# Fitting a minibinder to an OsmC family peroxiredoxin

A cysteine, the first of two that sit side by side on a helix, is the landmark of this site on an OsmC family peroxiredoxin from Chloroflexota. Around it lies a largely nonpolar surface, with charged residues at the margins.

Target: MGELLVVRQNSDFGTVILAAEAEHPSDMELAPVEDIRSLTPYGMLLASLGCCTAIVLHTYAQAHGLLLADVQLRLTYERAFARDCEHCESEEEYQESIKQEITLEGQLSPAERKRLLRVADYCPIHKILSEGIQIKSSLAEETPKAAEQKA

Starting 70-residue minibinder: GSISGLLAFLVWLVEIAMSGAKDIFTKDGLKKMLDELNNSDSDDEEAKFKKDFVKAMLKIFGLDDDDDDS

Here is the predicted structure of the unmutated complex.
Amino acid sequence: MGELLVVRQNSDFGTVILAAEAEHPSDMELAPVEDIRSLTPYGMLLASLGCCTAIVLHTYAQAHGLLLADVQLRLTYERAFARDCEHCESEEEYQESIKQEITLEGQLSPAERKRLLRVADYCPIHKILSEGIQIKSSLAEETPKAAEQKA
Amino acid sequence: GSISGLLAFLVWLVEIAMSGAKDIFTKDGLKKMLDELNNSDSDDEEAKFKKDFVKAMLKIFGLDDDDDDS
């Protein structure tokens, strides 16, 4: 399913998460999320990224004296063709991406807003997603079971 | 029923955010959390993700300062 998550966090780290209903991924109807486990796997990923980004921004602002009052992250999972690649000859030109739209509320100069945007990249989940993580798969050892079968 | 270490870490992060984690995200709070994680006997992947997260958060306090713009 396409997913839309909104995370809002105030300067006391009070956090609200909203998610769009799964029937229409592009539908802008948002409902509060009370248990992250009710989300799809993509929803869980978006929610965790948004929370991580908000925490990083508030943590940085408080450590550096920036007057950040509230943060909103609007996150969507997107798939788009890479139509502007003139030198790509592959059969599939899909780019999968997460769009994270950041709204900063507070007494912030334009320079401070740009700095906070740069700081958002320091979120560890952002780093995992942008740099990748090694995935190793194996079959578990099959547990012996009562398998003696006679006709 | 096991949750992977990464998934468990993601859930943990969201749950502390939703709980209103007031004093965790200070320099002293993060240092205390890192000490507790380092002294734990837990080696699982969840603990490793938590340690990496806390270390990354601590680096935030050393990022660019405004006083050099003048």

Nothing here is measured: every structure is a prediction, and every effect comes from comparing modelled interfaces. Each mutant is built on the template, meaning the best design so far, and is judged against it. Edits always refer to the binder.

## Around the cysteine helix

The first mutant carries F25R, M57Y and D66E. The binder's Phe25, in a loop, rests on target Phe13 and Ile55, its Met57 lies across target Ile55, Val56 and Thr59 from helix 3, and its Asp66 only grazes target Arg115.

The mutant is predicted to bind much more weakly. Arg25 hydrogen-bonds to the backbone of target Asp12 but leaves Ile55, Tyr57 hydrogen-bonds to target Ile55 and Thr59, and Glu66 has no lasting partner. The new polar bonds may be poor payment for disturbing a greasy patch.

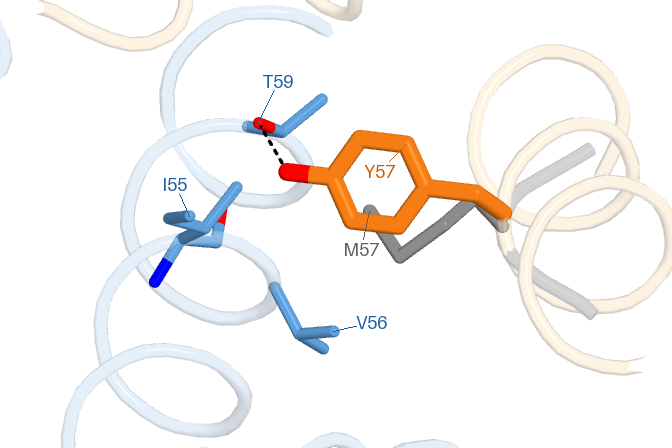
M57Y beside target Ile55, Val56 and Thr59, with the old side chain gray, the new one orange and target residues blue. Here and below, any dashes link polar atoms that lie close in one sampled model; only those that persist from model to model count as bonds in the text.

Next come L13K, F25M and L63H. Besides Phe25, these replace the binder's Leu13, which reaches from helix 1 to target Cys52 and Ile125, and its loop residue Leu63, which leans on target Tyr60. Computed binding goes down sharply, and the binder finds no reliable placement. Forcing a charged lysine between nonpolar side chains is a plausible cause.

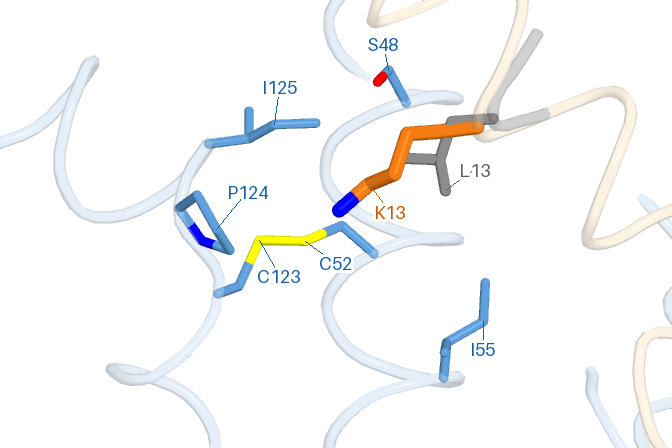
L13K among target Ser48, Cys52, Ile55 and Ile125.

M18L, F53Y and D64Y alter the binder's Met18, against target Ile17 and Glu34, its Phe53, on target Pro124, and its Asp64, which brushes target Tyr60, His64 and Arg115. This is a poorer predicted binder. Leu18 keeps only Ile17, Tyr53 adds target Cys52, and Tyr64 settles nowhere. Leucine's shorter reach or the tyrosine hydroxyl at position 53 could be the cost.

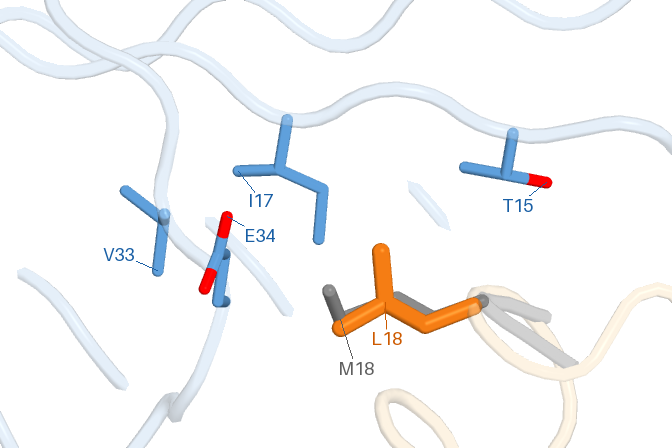
M18L near target Thr15, Ile17, Val33 and Glu34.

F53T, F61M and D64L revisit two of those positions and replace the binder's Phe61, which covers target Thr59 and Ala63. The set is predicted to be very harmful. Thr53 and Met61 keep their predecessors' partners and Leu64 finds none, but the binder's Met57 loses target Val56 and Thr59. Smaller side chains may leave helix 3 less well seated.

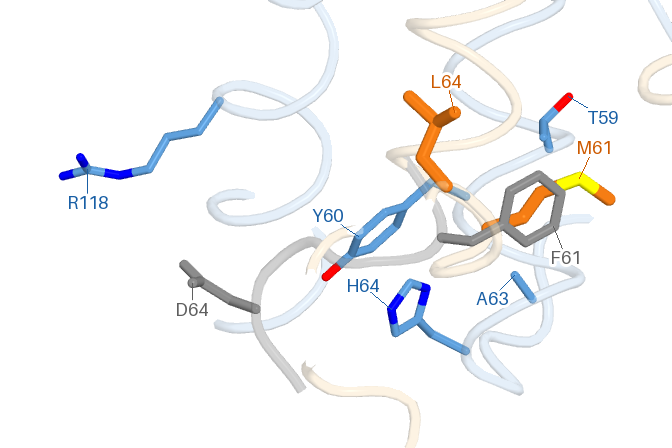
F61M and D64L with target Thr59, Tyr60, Ala63 and His64.

## Helix 1 and the neighboring surface

L10M, V14I and A21N center on helix 1. The binder's Leu10 touches target Ser48 and Ile125, its Val14 sits among target Ile36, Ala47, Ser48 and Cys51, and its Ala21 skims target Phe13.

This mutant is predicted to bind more tightly, and all three edits enter the template. Met10 reaches target Leu45 and Ser48, Ile14 extends to target Met44, and Asn21 has no stable contact. The binder's Val11 also meets Met44, and its Lys22 forms a salt bridge with target Asp12. Slightly longer nonpolar side chains probably fill the surface better, although no single edit can be credited.

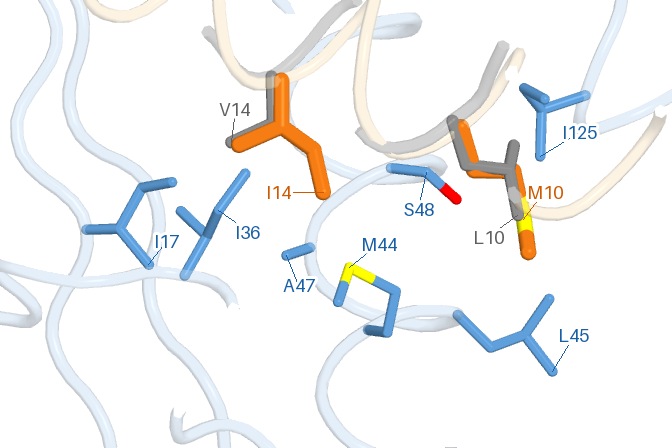
V14I and L10M against target Ile36, Met44, Leu45, Ala47 and Ser48.

F9W, A17Y and F25V change the binder's Phe9, on target Ile125, its Phe25, and its Ala17, which nestles against target Thr15 and Cys51 and makes a backbone hydrogen bond to Thr15. The result is a far poorer predicted binder, with no dependable binding mode. Alanine lets two surfaces approach closely, so a tyrosine there may simply not fit.

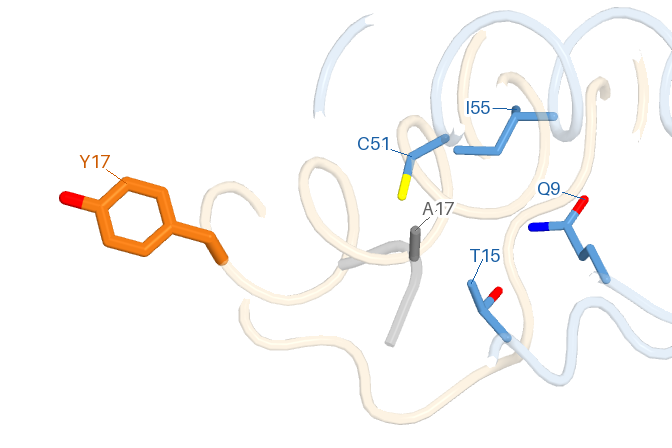
A17Y laid onto the earlier design's pose, beside target Gln9, Thr15, Cys51 and Ile55.

## The face of helix 3

F9Y, F53L and F61Y replace three binder phenylalanines, lying respectively on target Ile125, on Cys52 and Pro124, and on Thr59 and Ala63. Computed binding goes down. Both tyrosines keep the same partners, while Leu53 retains only Pro124. Leucine may cover this spot less fully than a ring, and the added hydroxyls gain no evident hydrogen bond.

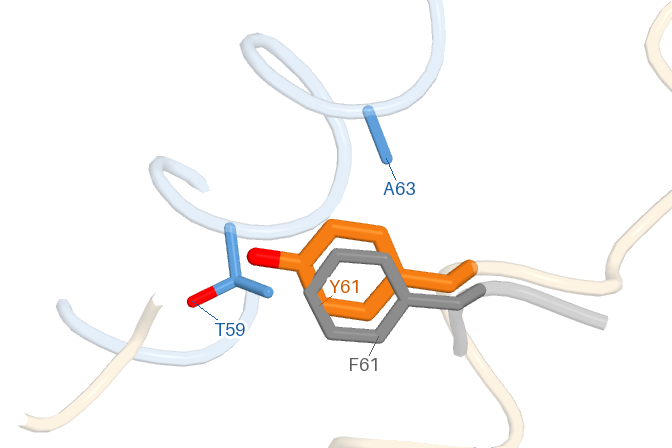
F61Y over target Thr59 and Ala63.

F53I accompanies D65L and D68N in helix 4, where the binder's Asp65 lightly contacts target Tyr60, His64 and Arg115, and its Asp68 grazes target Arg118. The edits are predicted to diminish binding greatly. Leu65 spreads over target Arg115, Arg118, Val119 and Tyr122, and Asn68 is unengaged. Ile53 loses target Cys52, however, and the binder's Met57 again parts from Val56 and Thr59. A gain at the tail apparently cannot offset a loosened helix 3.

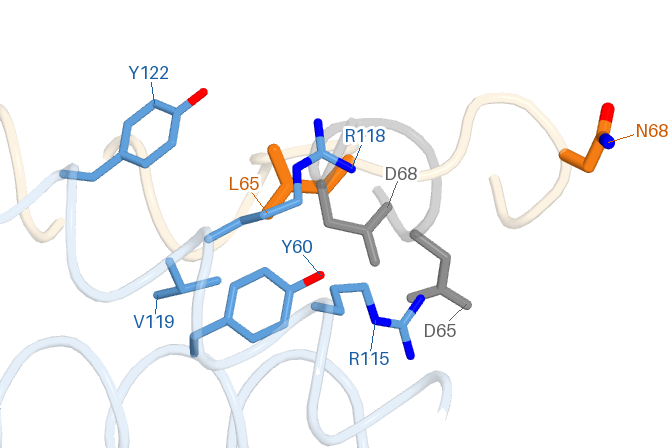
D65L and D68N near target Arg115, Arg118, Val119 and Tyr122, with the old binder laid onto the new pose.

L6V, I60P and S70Y involve the binder's Leu6, just within reach of target Ile128, its Ile60, set against target Val56, Thr59 and Tyr60, and its free terminal Ser70. The mutant is predicted to bind more weakly. Val6 finds target Ile133 and Tyr70 finds target Tyr122, but Pro60 holds only Tyr60, which the binder's Leu63 now leaves. Proline lacks a backbone NH and probably distorts the end of helix 3.

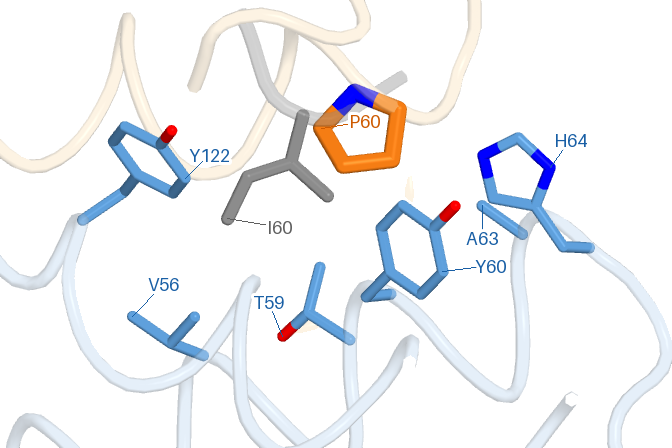
I60P with target Val56, Thr59, Tyr60 and Tyr122.

## The ridge from target Tyr122 to Ile125

F9E, A56K and K59A act on binder residues facing target Ile125, Pro124 and Tyr122, respectively. Together they are predicted to be strongly harmful. Glu9 and Ala59 have no persistent contacts, and Lys56 only skims Tyr122 and Pro124. The likely lesson is that this nonpolar ridge offers little to charged groups.

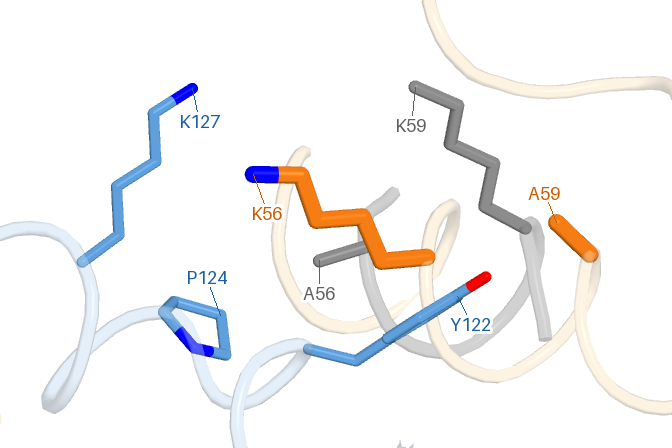
A56K and K59A beside target Tyr122, Pro124 and Lys127.

L13R, E15A and F53L follow. The binder's Leu13 and Phe53 both link target Cys52 to the ridge, while its Glu15 touches target Ile36 and pairs with Arg37. Computed binding falls steeply, and the complex has no trustworthy arrangement. As with lysine, a charge at position 13 is a natural suspect, but the lost salt bridge and ring could contribute.

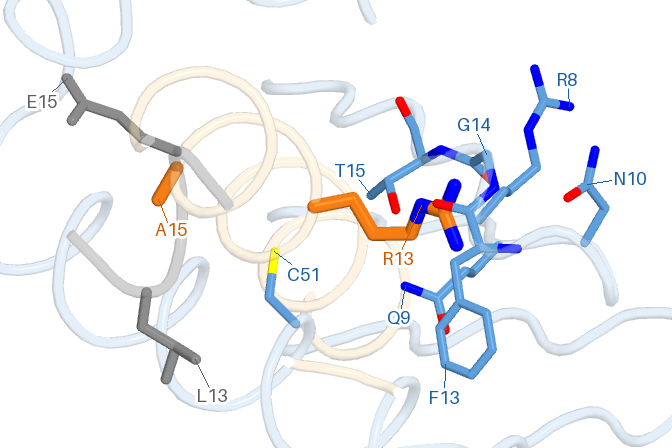
E15A and L13R laid onto the earlier design's pose, with target Gln9, Phe13, Thr15 and Cys51.

## Nonpolar contacts along both helices

M10L, I60L and F61I change the binder's Met10, on target Leu45 and Ser48, its Ile60, on target Val56, Thr59 and Tyr60, and its Phe61, on target Thr59 and Ala63.

The combination is predicted to be harmless, but with no gain the template stays. Leu10 returns to target Ile125, Leu60 trades Thr59 for target Tyr122 and a backbone hydrogen bond to His64, and Ile61 keeps the ring's partners. These positions seem to accept some nonpolar exchanges.

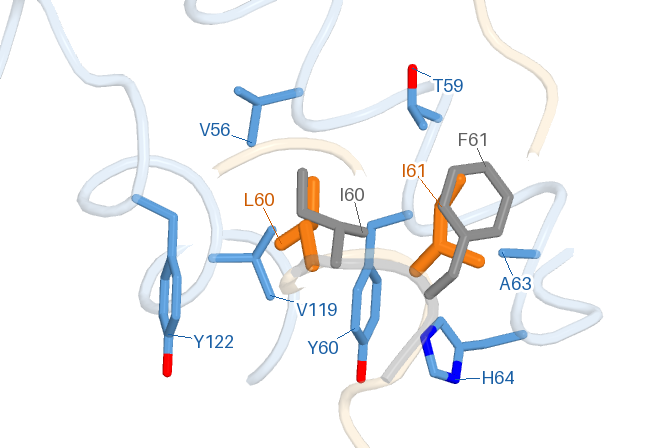
I60L and F61I near target Val56, Thr59, Tyr60, Ala63 and Tyr122.

A17G, F53N and L63Q take the binder's Ala17 from target Thr15 and Cys51, its Phe53 from target Cys52 and Pro124, and its Leu63 from target Tyr60 and Tyr122. This is a much poorer predicted binder, and its position on the target is uncertain. Glycine can loosen a helix and amides suit greasy surfaces poorly, so each edit may share the blame.

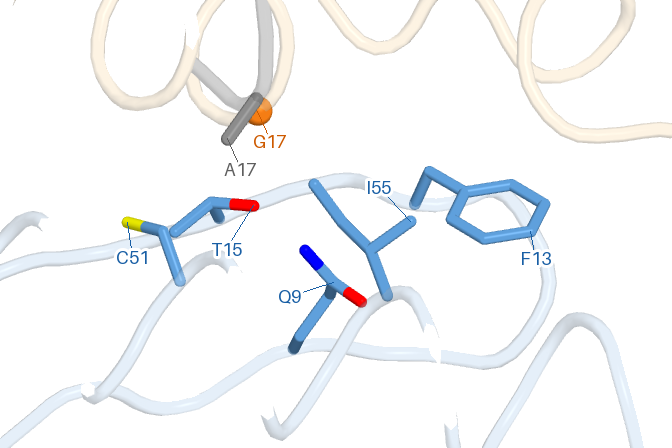
A17G facing target Phe13, Thr15, Cys51 and Ile55.

L13Q, I14T and E15Q are consecutive in helix 1. The binder's Leu13 meets target Cys52 and Ile125, its Ile14 meets target Ile36, Met44, Ala47 and Ser48, and its Glu15 pairs with target Arg37.

They are predicted to diminish binding. Gln13 hydrogen-bonds to Ser48 and Cys52 but gives up Ile125, Thr14 keeps only Ile36, and the salt bridge disappears. Here too, hydrogen bonds appear not to replace nonpolar packing.

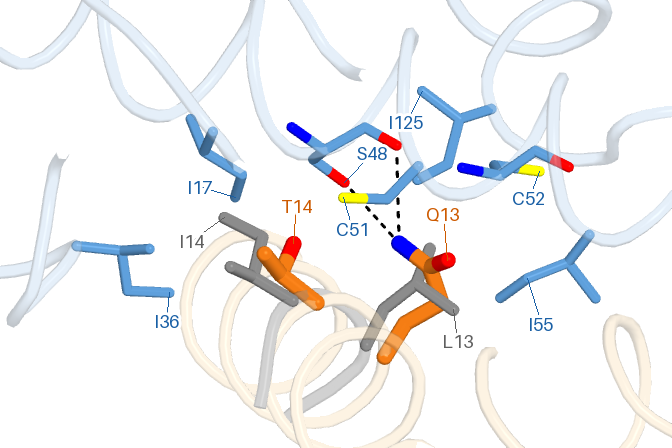
I14T and L13Q among target Ile36, Ser48, Cys51, Cys52 and Ile125.

## The end of helix 3 and the tail

M57I, K59F and D65E replace the binder's Met57, across target Ile55, Val56 and Thr59, its Lys59, on target Tyr122, and its loosely engaged Asp65. Computed binding is about unchanged, and the template is retained. Ile57 still holds Ile55 and Thr59, while Phe59 and Glu65 have no regular partners. The lysine's contact therefore looks dispensable.

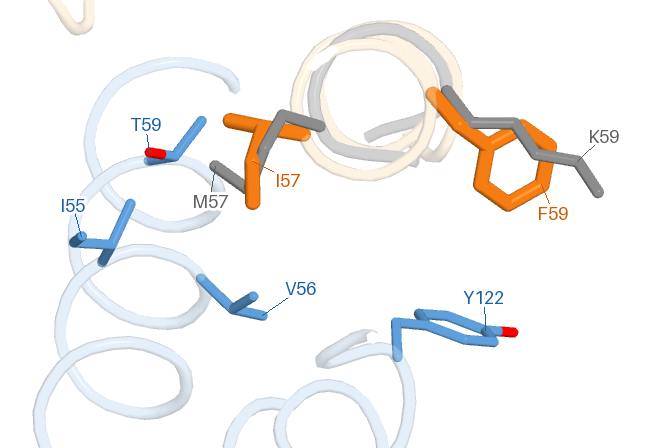
M57I and K59F with target Ile55, Val56, Thr59 and Tyr122.

A47S, F61I and D68V alter the binder's Ala47, which has no lasting target contact, its Phe61, on target Thr59 and Ala63, and its Asp68, at the fringe of target Arg118.

The set is predicted to boost binding and becomes the template. Ser47 stays out of contact, and Ile61 keeps both partners while adding a backbone hydrogen bond to target His64. Val68 lies against target Tyr60, Arg115 and Val119, with a backbone hydrogen bond to Arg118. Since F61I also appeared in a neutral mutant, a nonpolar anchor for the tail is an appealing explanation, though it is not tested alone.

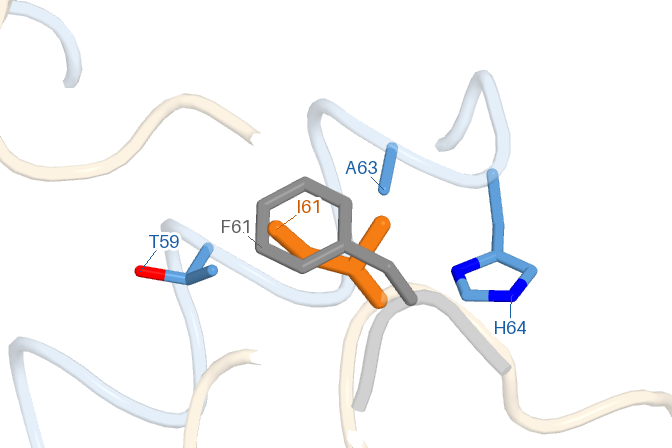
F61I beside target Thr59, Ala63 and His64.

D44E, F53W and I61V change the binder's unengaged loop residue Asp44, its Phe53, on target Pro124, and the new Ile61, on target Thr59 and Ala63. The mutant is predicted to bind more weakly. Glu44 remains free, Val61 loses Ala63, and Trp53 adds target Ile55. Meanwhile the binder's Leu13 and Phe49 lose target Ile125 and Ile128, so the bulky indole may be displacing its neighbors.

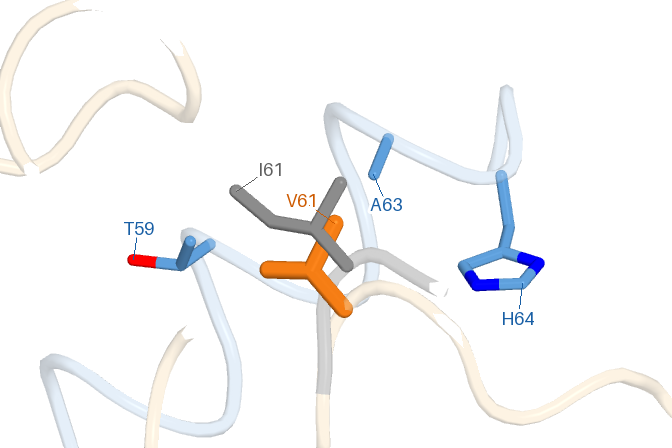
I61V with target Thr59, Ala63 and His64.

E15L, F53L and I60L put leucines where the binder touches target Ile36, target Pro124, and target Val56, Tyr60 and Tyr122, respectively. Computed binding goes down. Leu15 and Leu53 keep those partners, and Leu60 moves from Val56 to target Val119, adding a backbone hydrogen bond to His64. The binder's Val11, Ala56 and Met57 lose target Met44, Pro124 and Val56. I60L was tolerated in another combination, which casts more suspicion on the other two edits.

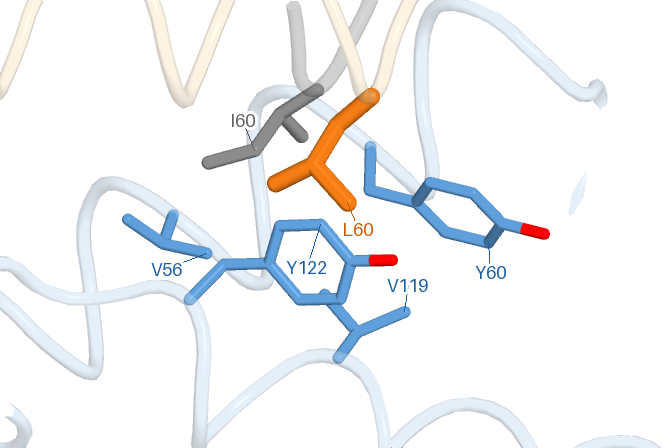
I60L among target Val56, Tyr60, Val119 and Tyr122.

## What the target asks of a binder

The best design carries L10M, V14I, A21N, A47S, F61I and D68V. It has a confidently modelled interface and is predicted to bind more tightly than the start.

Final design: GSISGLLAFMVWLIEIAMSGNKDIFTKDGLKKMLDELNNSDSDDEESKFKKDFVKAMLKIIGLDDDDVDS

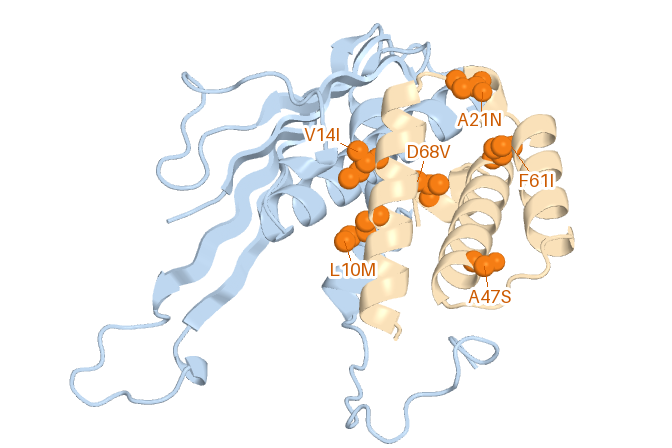
The final complex, with the target pale blue, the binder pale orange and side chains that differ from the start as orange spheres.

The predictions favor a continuous nonpolar face. On binder helix 1, that means Phe9 and Leu13 against target Ile125, methionine or leucine at position 10, Ile14 toward target Ile36 and Met44, and a small Ala17 beside target Cys51. The binder's Phe25 covers target Phe13 and Ile55.

On helix 3, they favor Phe53 and Ala56 over target Pro124. Every mutant replacing Phe53 is a poorer predicted binder, although each has other edits too. Medium-sized nonpolar side chains at binder positions 57, 60, 61 and 63 suit the target stretch from Ile55 to Ala63, and Val68 extends this packing to target Val119.

Charge fits best at the rim, where the binder's Lys22 pairs with target Asp12 and its Asp65 and Asp69 meet the target's Arg115 and Arg118 patch. The predictions argue against charged or polar groups in the central face, bulk or glycine at binder position 17, proline at position 60, and gains at the edge that unseat either main helix.